# Reshaping a nanobody against vesicle-associated membrane protein 714

The starting design is a 117-residue nanobody that the model cannot place with confidence on its target, vesicle-associated membrane protein 714 from rosids. Every structure here is computed, and every effect comes from comparing predicted interfaces, with nothing measured.

Target sequence: MAILYALVARGTVVLSEFSAVSGNTGAVARRILEKLPAEADSRLCFSQDRYIFHILRADGLAFLCMANDTFGSL

Starting nanobody: QVQLQESGGGLVEAGGSLRLSCLGSGLISSLLRMGWFRQAPGKEREFVASIFIVSGTTNYADSVKGRFTISRDNAKNTVYLQMSSLKPEDTAVYYCAGQDYNLHTVWGQGTQVTVSS

The two are predicted to dock like this:
Amino acid sequence: MAILYALVARGTVVLSEFSAVSGNTGAVARRILEKLPAEADSRLCFSQDRYIFHILRADGLAFLCMANDTFGSL
Amino acid sequence: QVQLQESGGGLVEAGGSLRLSCLGSGLISSLLRMGWFRQAPGKEREFVASIFIVSGTTNYADSVKGRFTISRDNAKNTVYLQMSSLKPEDTAVYYCAGQDYNLHTVWGQGTQVTVSS
């Protein structure tokens, strides 16, 4: 699994981020973060626009990482 | 290691219905998601539907939305594809796929679905 982008945030405020690629991955990730419900500790995994997102919420922090979605690629 | 076995394929007239099953040899609850892909003669394998095992969130190819429904039954260790309003264009070998949390994909051997006009 190759990570394209990762962030740590408190609410919608990004505390730290990493991008392995140039382009708009940070903007996509921040848009996803803004749409998530703020209230629940949770582990979320979903796909959108050929990316797969893993999000962990714990202790008032959100951890998000983003990779290419290769499900079904041979 | 999870192994997957499809069943339920066959010959059906256009407008008909079939239900495909995908039985796991290991617990499918250990997988991130499962899905169905299909390959018609002379064409590339294409995505049909998927389900994230924990959340139950589903995704569908545009060509099957409204006609096909993916579901899971963790107690039976099985994922289903309910196909209705079948068209000749749905004729293909249907493959079950499972993806683990390391994003590795395992494939079934496939089941033939043939829709006659």

Numbering runs sequentially along each chain, without an antibody scheme. Each mutant is built on and compared with the current lead, initially the starting design.

## Leucine 103 to phenylalanine

What does an aromatic ring do in CDR3, the third binding loop?

Result: Predicted affinity is about the same, and the replacement is set aside. Neither version has a reliable placement, so there are no contacts to interpret.

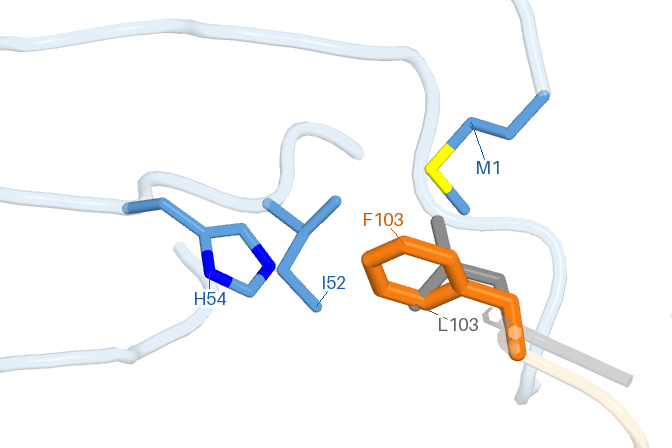
Leucine 103 to phenylalanine, with the old side chain gray, the new one orange, and target Met1, Ile52 and His54 blue. Only one of the repeated predictions is pictured each time, with dashes for its possible hydrogen bonds; some don't hold up in repeat predictions, and the text doesn't count them.

## Valine 54 to tyrosine

Does CDR2 benefit from a larger side chain that can hydrogen bond?

Result: The model sees little difference, so valine stays. How the nanobody sits remains uncertain.

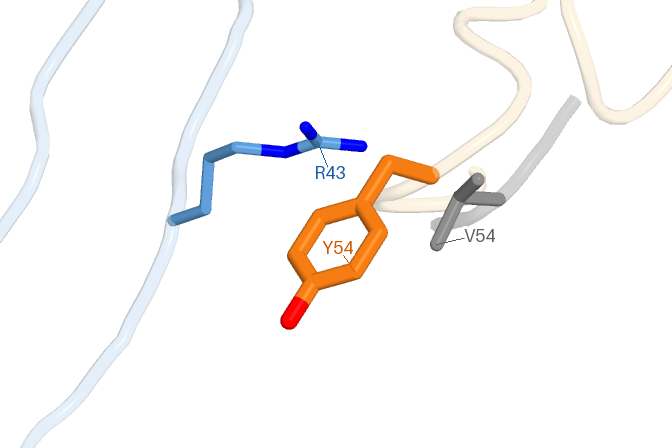
Valine 54 to tyrosine, with target Arg43.

## Leucine 32 to methionine

How does a more flexible hydrophobic residue fare in CDR1?

Result: Predicted binding is essentially unchanged, again with no dependable contacts. The starting design remains the current lead.

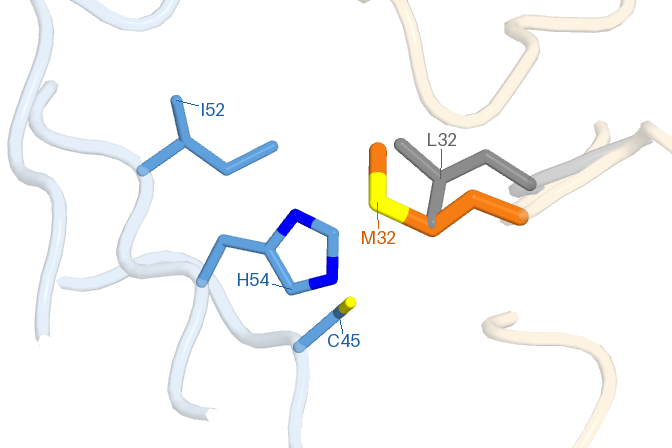
Leucine 32 to methionine, with target Cys45, Ile52 and His54.

## Leucine 103 to phenylalanine and threonine 105 to isoleucine

What happens when these CDR3 replacements come together?

Result: The pair brings a predicted gain and becomes the current lead. The nanobody now has a defined placement, with Phe103 against target Met1, Ile3 and His54, and Ile105 against target Phe71 and Leu74.

Exchanging threonine's hydroxyl for hydrocarbon plausibly suits those last two oily residues. Phe103 alone makes no difference, but Ile105 is never tried alone, so the gain may need both.

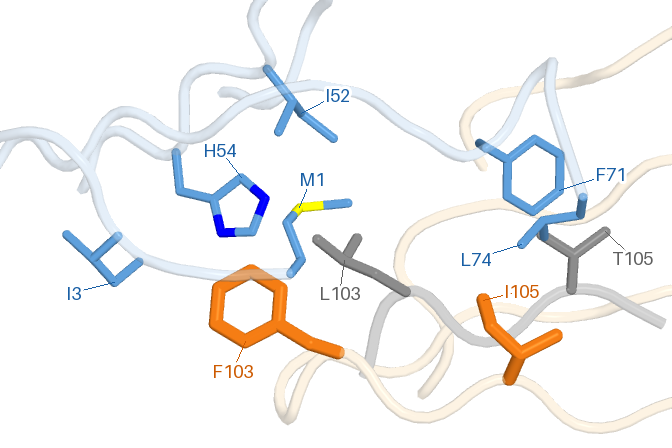
Leucine 103 to phenylalanine and threonine 105 to isoleucine, with target Met1, Ile3, His54, Phe71 and Leu74.

## Histidine 104 to aspartate

Does an acidic residue fit between those two positions?

Result: This mutant is more likely to bind, by the model, and is carried forward. His104 has no consistent target partner, whereas Asp104 grazes target Met1, and the neighboring Phe103 now reaches target Cys65. The benefit may partly come from how the loop sits.

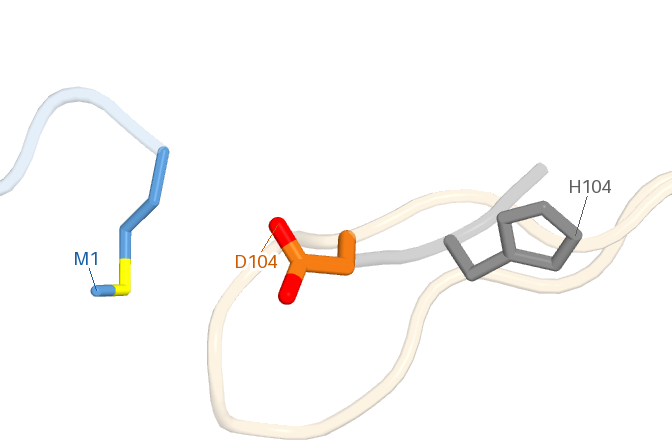
Histidine 104 to aspartate, with target Met1.

## Tyrosine 101 to lysine

What if a CDR3 ring gives way to a flexible, positive chain?

Result: Predicted affinity is much higher, and Lys101 joins the current lead. Tyr101 lies against target Arg43, Cys45 and His54, while lysine only brushes His54. Elsewhere, the backbone of binder Ser29 gains a hydrogen bond to target Arg43, binder Leu32 meets target His54, and binder Phe52 leaves target Ile52.

Removing the ring may let CDR1 settle closer. Lysine's own contact does not explain so large a gain.

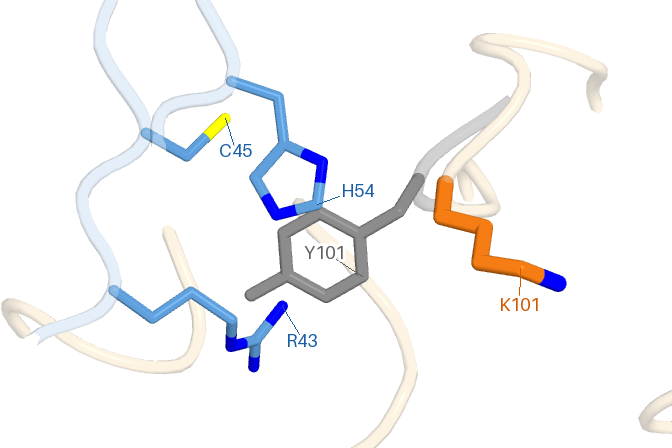
Tyrosine 101 to lysine, with target Arg43, Cys45 and His54.

## Arginine 33 to histidine

Can histidine stand in for arginine in CDR1?

Result: The mutant is predicted to bind far worse, so arginine stays. Arg33 forms a salt bridge with target Asp69 and rests against target Phe71. Histidine, shorter and mostly neutral, keeps neither contact, and the nanobody shifts to a different placement where His33 just reaches target Val8.

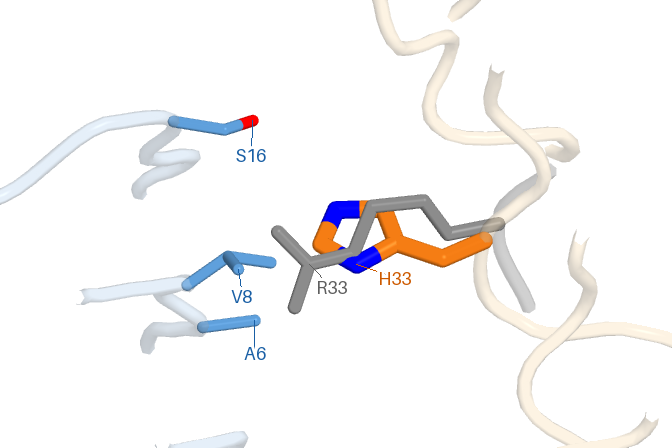
Arginine 33 to histidine, with the old binder laid onto the new pose beside target Ala6, Val8 and Ser16.

## Phenylalanine 52 to leucine

How does a smaller hydrophobic residue do at this CDR2 position?

Result: A large predicted loss rules it out. Phe52 lies against target Cys45 and Phe46, and with leucine the model cannot settle on a placement. A broad, flat ring probably covers this strand better than a branched chain.

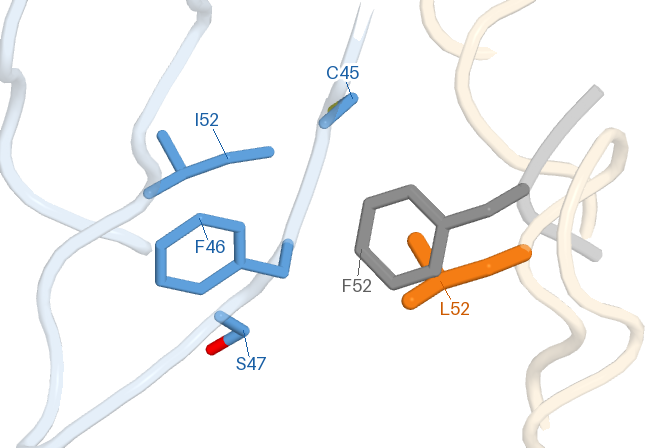
Phenylalanine 52 to leucine, with target Cys45, Phe46, Ser47 and Ile52.

## Valine 54 to tyrosine, on the current lead

What does this CDR2 replacement do in its new surroundings?

Result: The nanobody is predicted to bind better, and Tyr54 is kept. Valine contacts only target Arg43. Tyrosine stretches along target Arg43, Leu44 and Cys45 and hydrogen bonds to Arg43 and His54.

The same replacement is neutral in the starting design, which suggests that it helps only once other contacts hold the loop beside this strand.

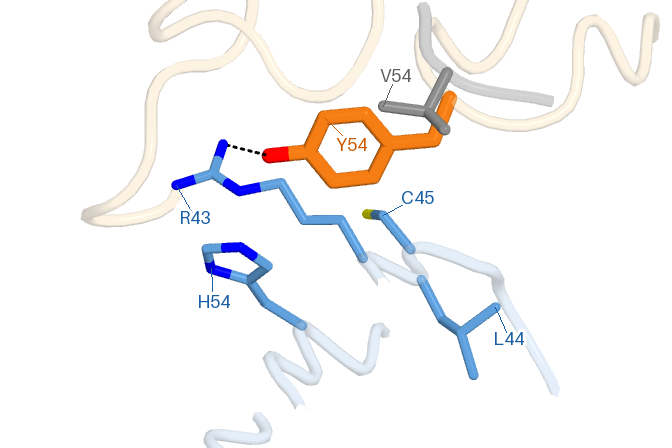
Valine 54 to tyrosine, with target Arg43, Leu44, Cys45 and His54.

## Serine 50 to glycine

What comes of removing a small CDR2 side chain?

Result: Predicted affinity is lower, and serine remains. Ser50 touches target Phe71, while glycine has no lasting contact. Binder Ala97 picks up Phe71, but binder Ile105 loses target Leu74, hinting at a poorer fit around this target loop.

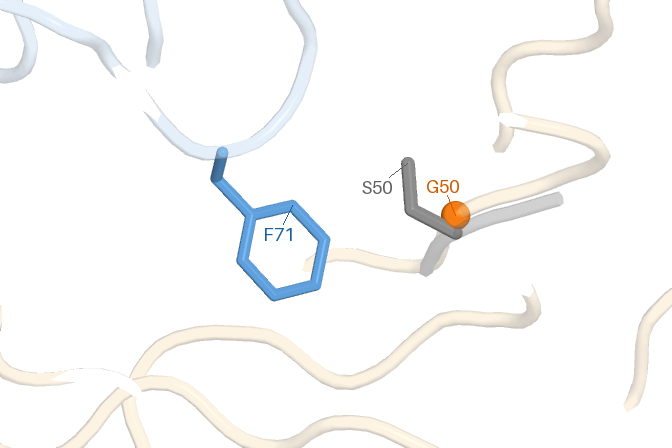
Serine 50 to glycine, with target Phe71.

## Phenylalanine 103 to leucine

What if this CDR3 position returns to its original residue?

Result: By the model, the mutant is far less likely to bind, and it is dropped. Phe103 nestles among target Met1, Ile3, Ile52, His54, Cys65, Met66 and Ala67. With leucine the placement becomes uncertain, probably because the smaller side chain underfills this largely hydrophobic patch. The ring does little on the starting design yet matters greatly here.

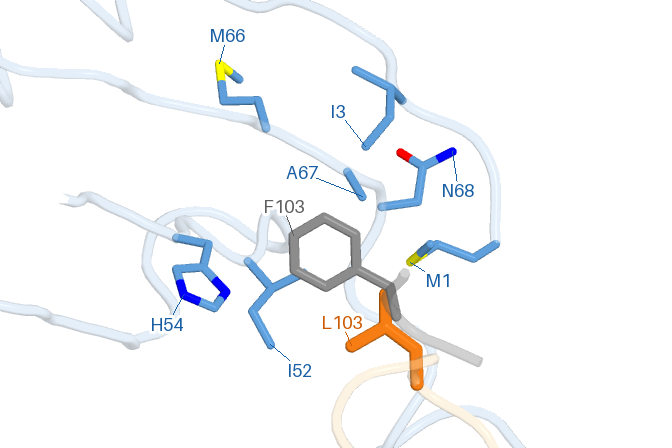
Phenylalanine 103 to leucine, with target Met1, Ile3, Ile52, His54, Met66 and Ala67.

## Phenylalanine 103 to tyrosine

Does the same patch welcome an added hydroxyl?

Result: The predicted loss is large, so phenylalanine stays. Tyr103 hydrogen bonds to target His54 but loses target Ile3, Cys65 and Met66. Binder Tyr54 also gives up target Leu44, Cys45 and its own hydrogen bond to His54.

New contacts from binder Phe52, Ser55 and Thr57 do not compensate. The hydroxyl may be too bulky or polar to let the ring sit as before.

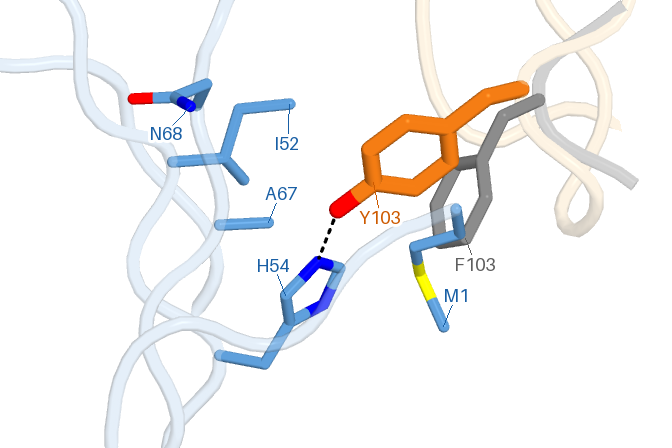
Phenylalanine 103 to tyrosine, with the old binder laid onto the new pose beside target Met1, Ile52, His54 and Ala67.

## Glycine 35 to aspartate and phenylalanine 52 to leucine

How does a charge in CDR1 combine with a smaller residue in CDR2?

Result: Predicted binding is far worse, and neither replacement is kept. In the current lead, Gly35 skims target Phe71 and Phe52 covers target Cys45, Phe46 and Ser47. The mutant has no trustworthy placement. Leu52 is already damaging alone, so aspartate's share is unknown.

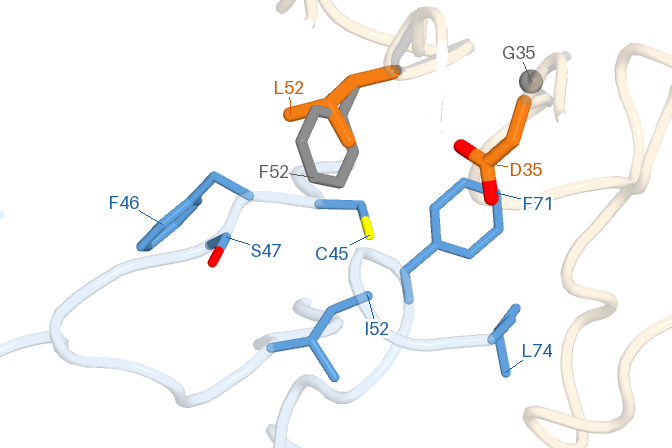
Glycine 35 to aspartate and phenylalanine 52 to leucine, laid onto the earlier pose beside target Cys45, Phe46, Ser47 and Phe71.

## Glycine 35 to leucine

Does a hydrophobic side chain suit this CDR1 position?

Result: Predicted affinity falls sharply, and glycine is retained. Its light contact with target Phe71 gives way to an uncertain placement. Glycine may leave room for the target's ring that leucine would occupy.

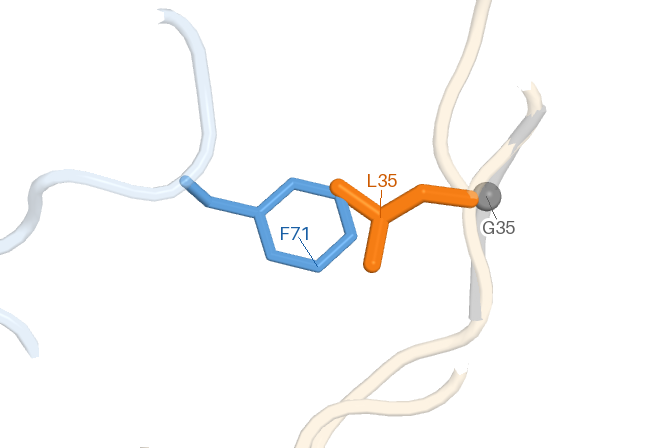
Glycine 35 to leucine, laid onto the earlier pose beside target Phe71.

## Glutamine 99 to proline

What does a stiffer backbone do near the start of CDR3?

Result: The model finds binding much less likely, so the current lead stands. Gln99 leans on target Phe71, whereas the proline mutant cannot be placed reliably. The lost side chain, a distorted loop or both could be responsible.

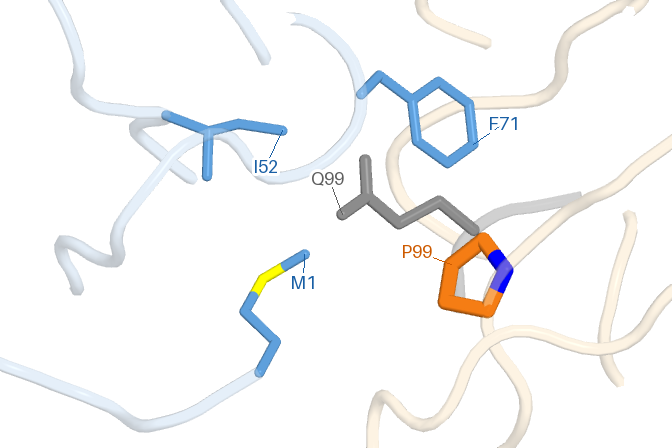
Glutamine 99 to proline, with target Met1, Ile52 and Phe71.

## Arginine 33 to threonine

How does a short, polar residue fare here in CDR1?

Result: It brings a large predicted loss and is discarded. Without Arg33 to pair with target Asp69 and lie against target Phe71, no clear placement emerges. Together with the histidine mutant, this suggests a need for reach, positive charge or both.

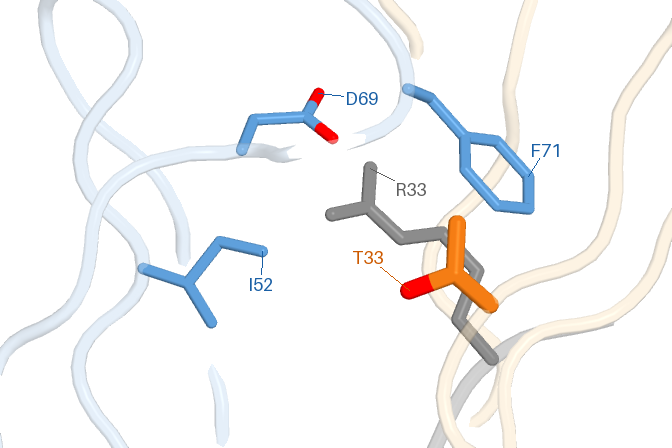
Arginine 33 to threonine, with target Ile52, Asp69 and Phe71.

## The resulting design

The best design carries valine 54 to tyrosine, tyrosine 101 to lysine, leucine 103 to phenylalanine, histidine 104 to aspartate and threonine 105 to isoleucine. It is predicted to bind far better than the start, with a confidently modelled interface.

Final nanobody: QVQLQESGGGLVEAGGSLRLSCLGSGLISSLLRMGWFRQAPGKEREFVASIFIYSGTTNYADSVKGRFTISRDNAKNTVYLQMSSLKPEDTAVYYCAGQDKNFDIVWGQGTQVTVSS

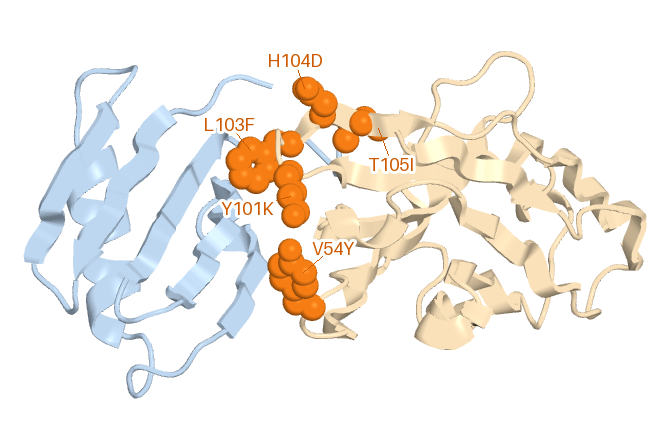
The whole final complex, with the target pale blue, the binder pale orange and the side chains that differ from the start as orange spheres.

## What this target wants from a binder

The predictions favor covering two hydrophobic areas. One, around target Ile3, Ile52 and Cys65, takes phenylalanine at binder position 103. The other, target Phe71 and Leu74, is cradled by binder Ile105, Ser50 and Gln99, along with framework residues Phe37, Phe47 and Trp107.

Along the target strand from Arg43 to Ser47, the model prefers aromatic residues, binder Phe52 and the hydrogen-bonding Tyr54. Binder Arg33 supplies the salt bridge to target Asp69, and binder Asp104 hydrogen bonds to the backbone of target Met1. Lysine is favored over tyrosine at binder position 101 despite the like charge of nearby target Arg43, so the reason may be shape.

On the binder, the predictions argue against leucine or tyrosine at 103, leucine at 52, shorter residues at 33, added bulk at 35, glycine at 50 and proline at 99.